Client: The site has a tryptophan on a strand, amid loops and short helices. It belongs to an HNH endonuclease 5 domain-containing protein from Bacteroidaceae.

Target: MGYKQYIKEGTCIWCQRNSPRVTFRNEPHIIPESLGGTEIGFDICDDCNRYFGSANKNEPNTNLIFKEMFGAIRAFSCTPTPDTYKNLSSVYFEYRYKTNTIKIKSRFSISVITRQFKRSLYEVFLQKYHYQTGKGLDCKMDNVRNYARWNKGNLRVYYVYNKVILTSTGKDALFLPMSDGAISDIDDYGFFPFWFMGHYFLLEIIPSKAQLADFLYLQKNANQLIIPATGEERLMELTDIRQVDFFMERFGKKHIDVNEKLNR

Starting minibinder: MTVEEIKKEIRKAFKKIYENFLKKGYLDPYELFKQMDKLQKIYKANADKMTEEEKKEIFKNYPEVSREYFKKIAEILDKR

The predicted pose of the binder on its target:
């Protein structure tokens, strides 16, 4: 008896286990439907899909962190009304419509929430990469797998603060297709330029290349050819989720000085 | 391509982004990324043939042009 399975290789891009040892029956959305996502992934096994969709001991729900953070961003980007925000999930982030601010709920530390948010970006990245290229099992993605799926190691994410970008859209989530240029940046520099809902993140993918390419990428080329130069952009390593500037004043006016030291 | 030809392509790209913004009333991320990707391909195709001085000239020009157009966009958005 046939029922739909979401397979192309038959090997999970996360745990690297094969059918029939793992199953592929659950519909793996790359971007949550509530954020406007329409793409259905493949080769993401049910166990790994469940892992990303569940809270674990001292690990927030990865998918829910992503959904709530960008759900609030989308609500701010639309013509806001109190009703726009009433149905938002608020396990990790509380929107306060009277003051138009976001509060981070105190159950988890900022460092735990920040790490989970970063891990959610890598989850979306690899699933979209595999969806588009079929190459998500490539060993160059091993650090991404370790970080996002197994919660091991650390990968750097840089965030571009840009007021014009943050005010740019009235649409539900727009995840830009992986361009040939973005894909080649992984191989050339070890970074992926993740653009989502007016926010621009540089994700470290291949650390061995990123150390050398970090010098070339950040000091000579990156701000000018990959990140739009608007005159207000600031490149910061993401170490505190409040640095995500979809409305910095919403997190109690914290503004991270971009004269910060870049970790190399 | 020459450095002057690359500078013309940079200005053309930001002008298209700006004109698209005026037409749509919002900054279209697909048009923005399309133009940035096009410029990246042009730079990568010519980088091995350029001196360090020529590269510095491009890296001076690019942010100047970008700031010119994005200042106009920001002013329009701030009035909303």
């Amino acid at each position: 008896m046939g029922y739909k399975q979401y397979i192309k290789e038959g090997t999970c891009i996360w745990c690297q286990r094969n059918s029939p040892r793992v199953t592929f029956r659950n519909e793996p959305h790359i971007i949550p439907e509530s954020l406007g996502g329409t793409e259905i992934g493949f080769d993401i096994c049910d166990d790994c899909n469940r892992y990303f969709g569940s809270a674990n001991k001292n690990e927030p729900n990865t998918n829910l962190i992503f959904k709530e953070m960008f759900g609030a961003i989308r609500a701010f980007s639309c013509t806001p009304t109190p009703d726009t925000y009433k149905n938002l999930s608020s396990v990790y982030f509380e929107y306060r419509y009277k003051t138009n601010t976001i509060k981070i709920k105190s159950r988890f530390s900022i460092s735990v929430i920040t790490r989970q948010f970063k891990r959610s970006l890598y989850e979306v990245f690899l699933q979209k990469y595999h969806y588009q290229t079929g190459k998500g099992l490539d060993c160059k993605m091993d650090n991404v797998r370790n970080y996002a799926r197994w919660n091991k190691g650390n990968l750097r994410v840089y965030y571009v603060y840009n007021k014009v970008i943050l005010t740019s859209t009235g649409k539900d989530a727009l995840f830009l297709p992986m361009s040939d240029g973005a894909i080649s940046d992984i191989d050339d520099y070890g970074f992926f330029p993740f653009w989502f809902m007016g926010h621009y993140f540089l994700l470290e993918i291949i650390p061995s290349k990123a150390q050398l390419a970090d010098f070339l990428y950040l000091q000579k080329n990156a701000n000018q050819l990959i990140i739009p130069a608007t005159g207000e952009e600031r490149l910061m390593e993401l170490t505190d989720i409040r640095q995500v500037d979809f409305f910095m004043e919403r997190f109690g006016k914290k503004h991270i000085d971009v004269n910060e030291k870049l970790n190399r | 391509m020459t450095v002057e030809e690359i500078k013309k392509e940079i200005r053309k790209a930001f002008k298209k982004i700006y004109e698209n913004f005026l037409k749509k009333g919002y900054l279209d991320p697909y048009e923005l990324f399309k133009q940035m990707d096009k410029l990246q391909k042009i730079y990568k195709a010519n980088a091995d043939k350029m001196t360090e001085e020529e590269k510095k000239e491009i890296f001076k020009n690019y942010p100047e042009v970008s700031r010119e157009y994005f200042k106009k966009i920001a002013e329009i958005l701030d009035k909303r």

Consultant: Every structure and outcome here reflects a computed picture of the interface, with no laboratory measurement behind it. Residues numbered up to 80 in this discussion are the binder's, and higher numbers are the target's.

Client: What does Q40K do, in the binder's second helix?

Consultant: Q40 has no assignable partners, because the starting design cannot be placed reliably on the target. With lysine, predicted binding is much stronger, and this candidate becomes the running best. K40 forms a salt bridge with D185 and rests against L225, so charge pairing probably helps position the helix.

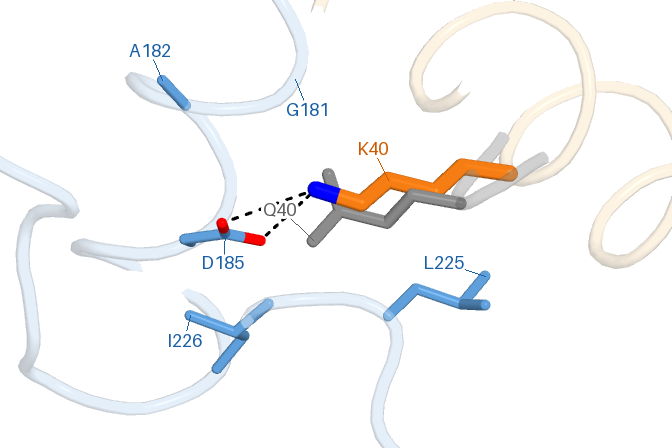
Q40K near target D185 and L225, with the old side chain gray, the new one orange and target residues blue. In every panel, a dashed line is a polar contact in that particular model; some don't hold up in repeat predictions, and the text doesn't count them.

Client: And A74F, in the third helix, where alanine only grazes V164?

Consultant: It is predicted to be very damaging. The ring meets K163, V164 and T167, but L27 loses I165 and W195, and P29 loses P177. The bulk may lever the binder out of place.

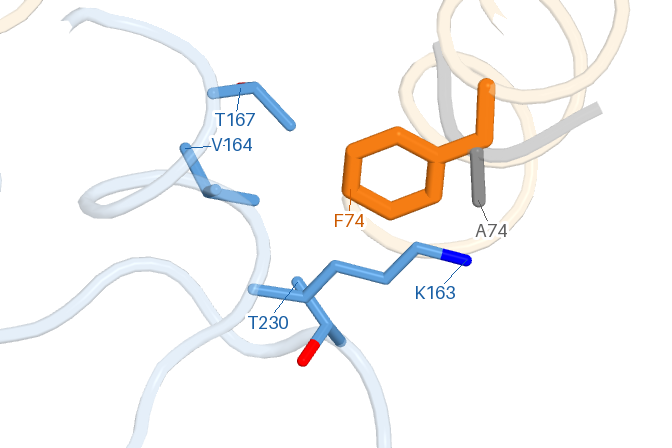
A74F beside target K163, V164 and T167.

Client: R67, on that helix, lies against T230 and G231. What about R67Y?

Consultant: Predicted binding is much weaker. Tyrosine keeps both partners and adds a backbone hydrogen bond with A229, while D78 pairs with K254 and P29 loses P177. These contacts don't explain so large a drop.

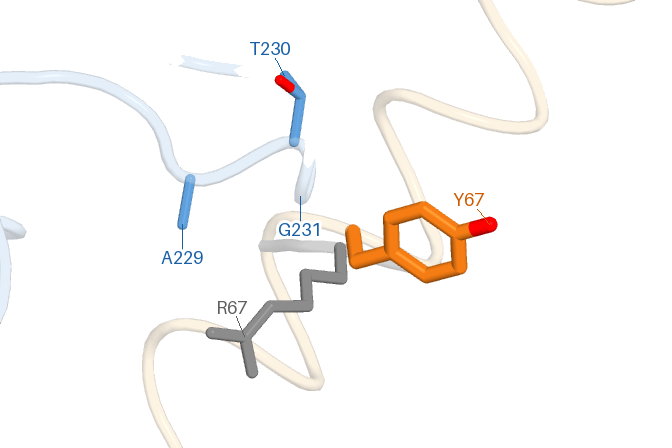
R67Y beside target A229, T230 and G231.

Client: Suppose L32M and F70N come together?

Consultant: L32, in the second helix, touches W195 and P228; F70, in the third, covers V164, P228 and T230. The pair is predicted to be severely damaging. M32 keeps only W195, and N70 only P228. Losing the ring's nonpolar surface is a plausible cause, though this candidate doesn't separate the replacements.

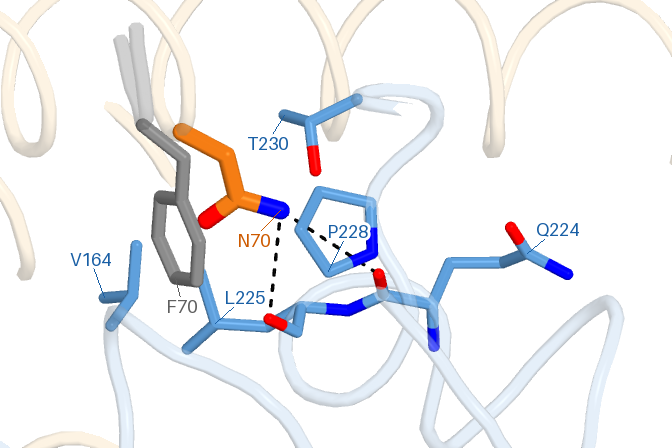
F70N near target V164, P228 and T230.

Client: What happens with P29A? That proline, early in the second helix, sits against P177 and W195.

Consultant: Predicted binding is weaker. Alanine retains only W195, and L27 loses that tryptophan, although F59 and Y62 gain contacts. Proline's ring probably fits the two target rings better.

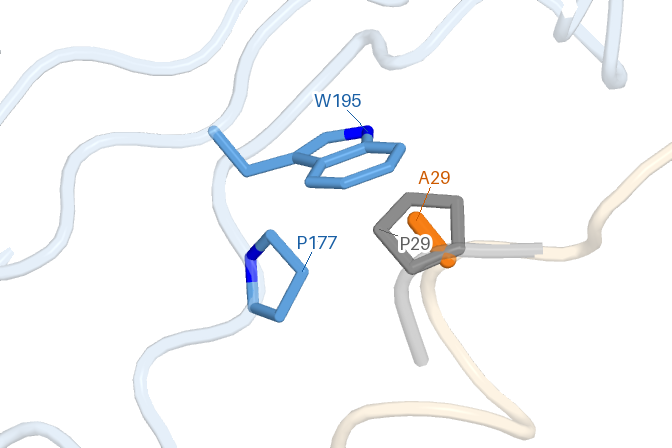
P29A beside target P177 and W195.

Client: And L32V, at the leucine touching W195 and P228?

Consultant: That is predicted to be advantageous, and it joins K40 in the running best. Valine touches just W195, while K24 gains a salt bridge with D172 and F33 reaches Y200. The interface may settle differently, though D28 also comes near the like-charged D172.

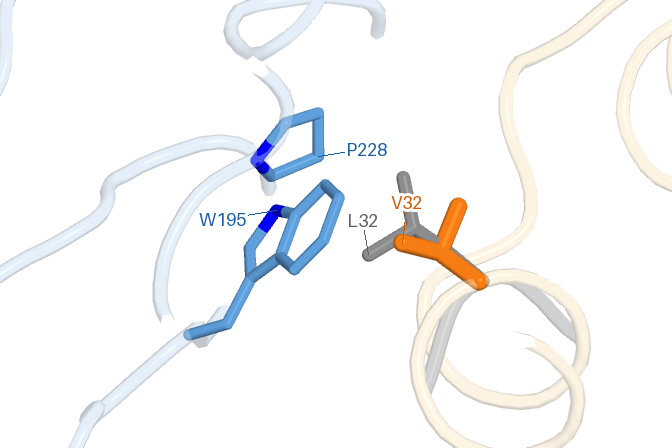
L32V beside target W195 and P228.

Client: How about A74S with R80H? A74 grazes V164, and the terminal R80 has no consistent partner.

Consultant: They are predicted to be tolerated, without a gain, so neither is kept. S74 hydrogen-bonds to K163, and H80 brushes K261. Position 74 seems to accept small side chains, polar or not.

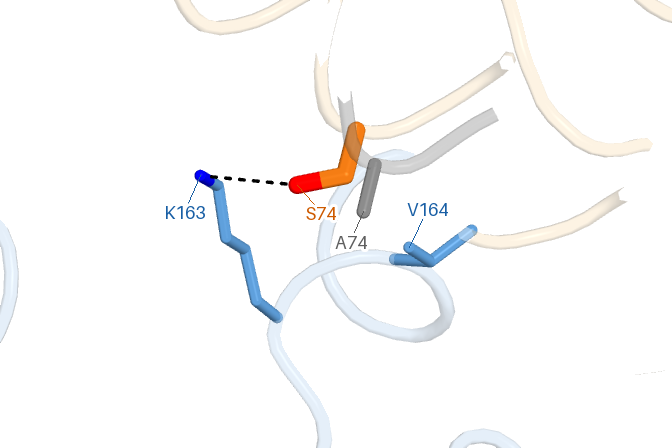
A74S beside target K163 and V164.

Client: What of F33I with D37L, both in the second helix?

Consultant: F33 nestles among P177, S179, A182, P193, W195 and Y200. D37 hydrogen-bonds to S179 and the backbone of D180 and G181. Predicted binding is far weaker, and the binder no longer has a dependable placement. Lost aromatic packing, lost hydrogen bonds or both could be responsible.

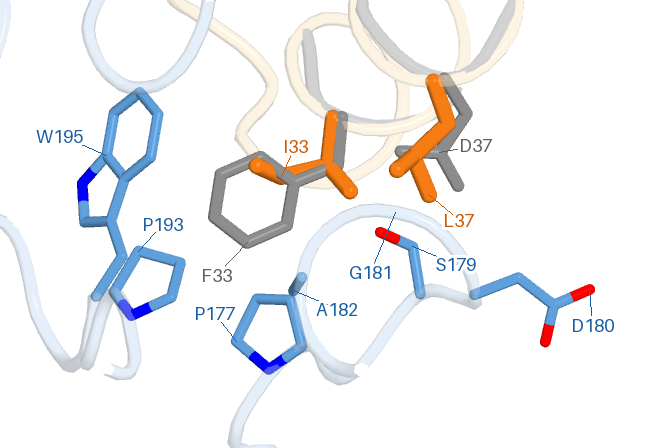
F33I and D37L laid onto the earlier design's pose, near target P177, S179, D180, G181 and W195.

Client: Does K56E matter? That third-helix lysine makes no lasting target contact.

Consultant: Predicted binding is essentially unchanged, and the running best stands. Glutamate finds no partner either, presumably being too far from the target for its charge to count.

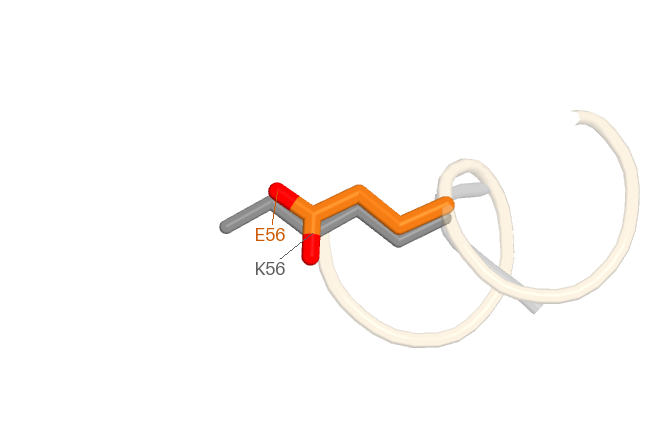
K56E, with no target residue close enough to draw.

Client: And D37E, at the aspartate bonded to S179, D180 and G181?

Consultant: This replacement is predicted to be highly damaging. Glutamate keeps the bonds to S179 and G181 but loses the D180 backbone, and K24 and Y26 lose their bonds to D172. Since the charge is the same, the extra length probably spoils the geometry.

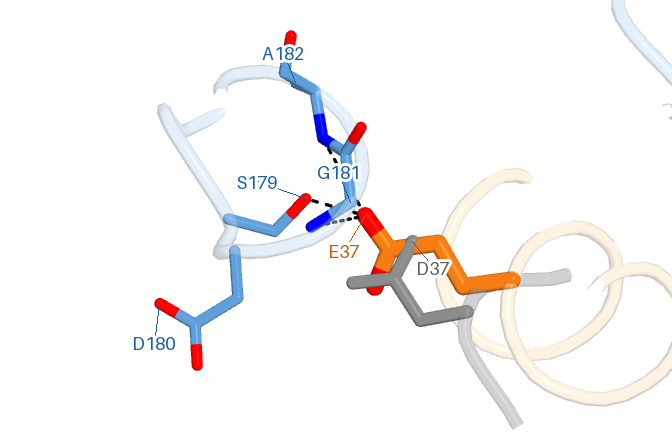
D37E beside target S179, D180 and G181.

Client: V32 touches only W195. How does V32M fare?

Consultant: It is predicted to be tolerated, and valine stays. Methionine reaches both W195 and P228, as leucine does, so neither small size nor leaving P228 readily explains valine's advantage over leucine. The result also points to F70N as the likelier problem in the earlier pair.

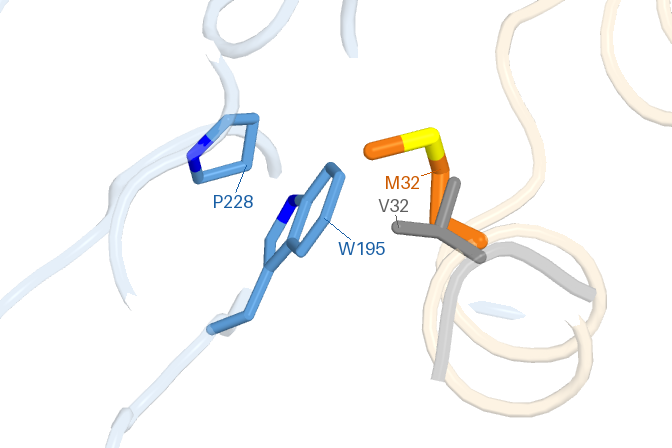
V32M beside target W195 and P228.

Client: What about F33V alone, in the pocket around P193 and W195?

Consultant: Much weaker binding is predicted. Valine holds P177, S179 and W195 but misses A182, P193 and Y200. The pocket appears to need a large side chain, which also fits the candidate carrying isoleucine.

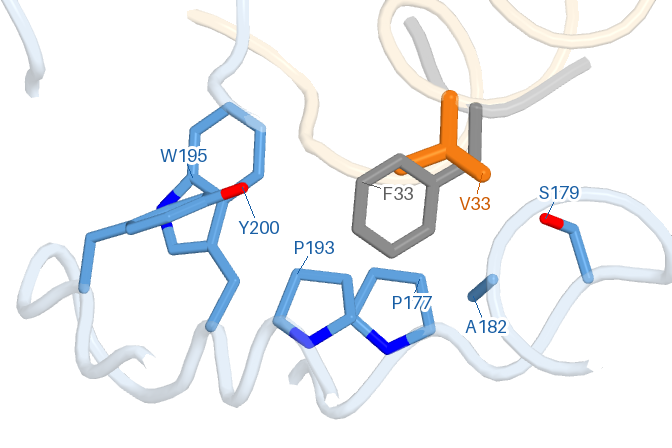
F33V among target P177, S179, A182, P193, W195 and Y200.

Client: And Y26A with D78L?

Consultant: Y26, in a binder loop, lies against D172 and hydrogen-bonds to it; D78, in the third helix, forms a salt bridge with K163. Together the replacements are predicted to be damaging. A26 merely skims S168 and T169, and L78 hardly reaches K163. Either lost polar link could account for it.

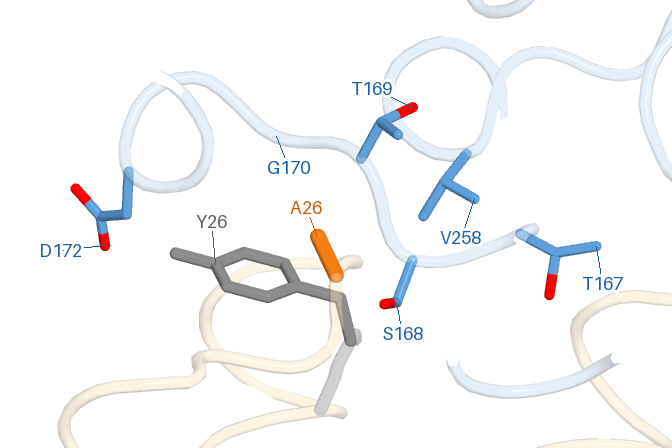
Y26A near target S168, T169 and D172.

Client: F59, in the third helix, leans on A222, N223 and L225. What does F59K do?

Consultant: Predicted binding stays about level, so it isn't adopted. Lysine has no steady partner, which suggests that this ring's packing contributes little.

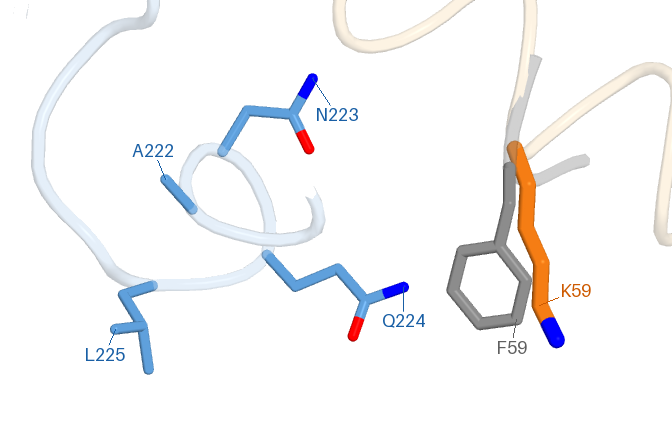
F59K near target A222, N223 and L225.

Client: Further along, Y62 touches Q224 and L225, and P63 brushes A222 and A229. What about Y62K with P63A?

Consultant: The pair is predicted to be tolerated, leaving the running best as it is. K62 keeps L225, A63 has no regular contact, and K40 gains a hydrogen bond to S184. This stretch looks permissive.

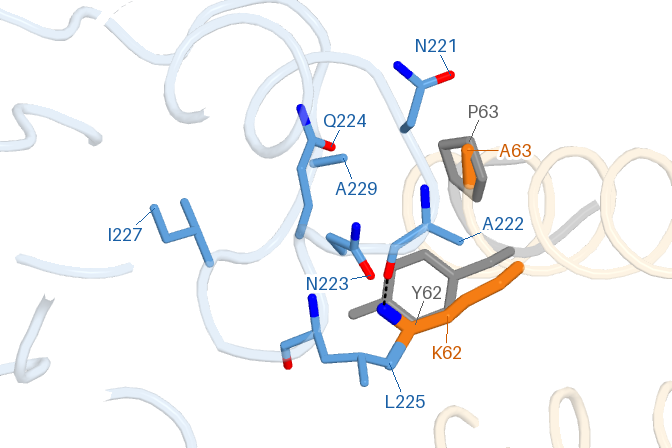
Y62K and P63A near target A222, Q224, L225 and A229.

Client: And Y30F with Y62R?

Consultant: Y30, in the second helix, rests on F175 and P177, and Y62 on Q224 and L225. Predicted binding is stronger, and both replacements enter the running best. F30 keeps the same partners, R62 shifts to N223, F33 gains I226, and R67 loses a backbone bond to A229. Dropping the hydroxyl may suit that nonpolar patch, or arginine may fit better; neither effect is isolated.

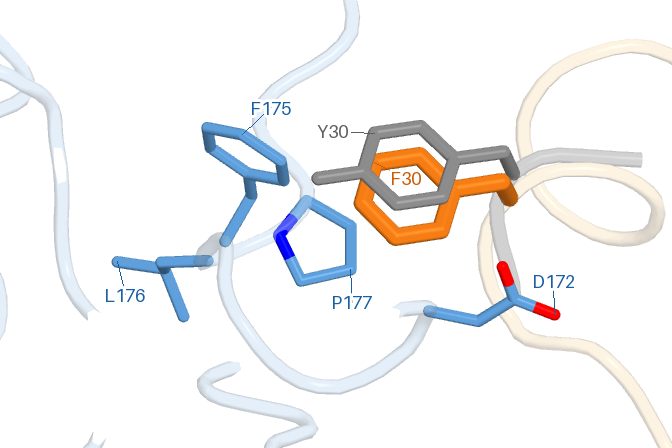
Y30F beside target F175 and P177.

Client: Which candidate ranks highest overall?

Consultant: The one carrying Y30F, L32V, Q40K and Y62R, with a confidently modelled interface and far stronger predicted binding than the start.

Its sequence: MTVEEIKKEIRKAFKKIYENFLKKGYLDPFEVFKQMDKLKKIYKANADKMTEEEKKEIFKNRPEVSREYFKKIAEILDKR

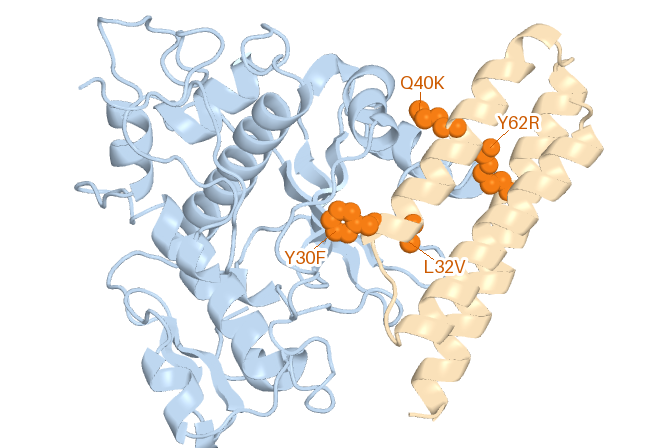
The whole final complex, with the target pale blue, the binder pale orange and side chains that differ from the start as orange spheres.

Client: So what does this target want from a binder?

Consultant: The predictions favor a nonpolar face against the target's W195, P177 and F175: proline at 29, an aromatic ring at 30, valine or methionine at 32, and a pocket-filling phenylalanine at 33. Beside it, they favor aspartate at 37 for hydrogen bonds to S179 and the neighboring backbone, and lysine at 40, which in the final design pairs with D185 and D188.

On the third helix, they favor arginine at 67, a small residue at 74 and probably phenylalanine at 70. Y26 and D78 look worth keeping, though the evidence covers them only as a pair. Positions 56, 59, 62 and 63 allow more freedom. The changes to avoid are shrinking 33, lengthening 37, adding bulk at 74, and putting alanine at 29 or tyrosine at 67.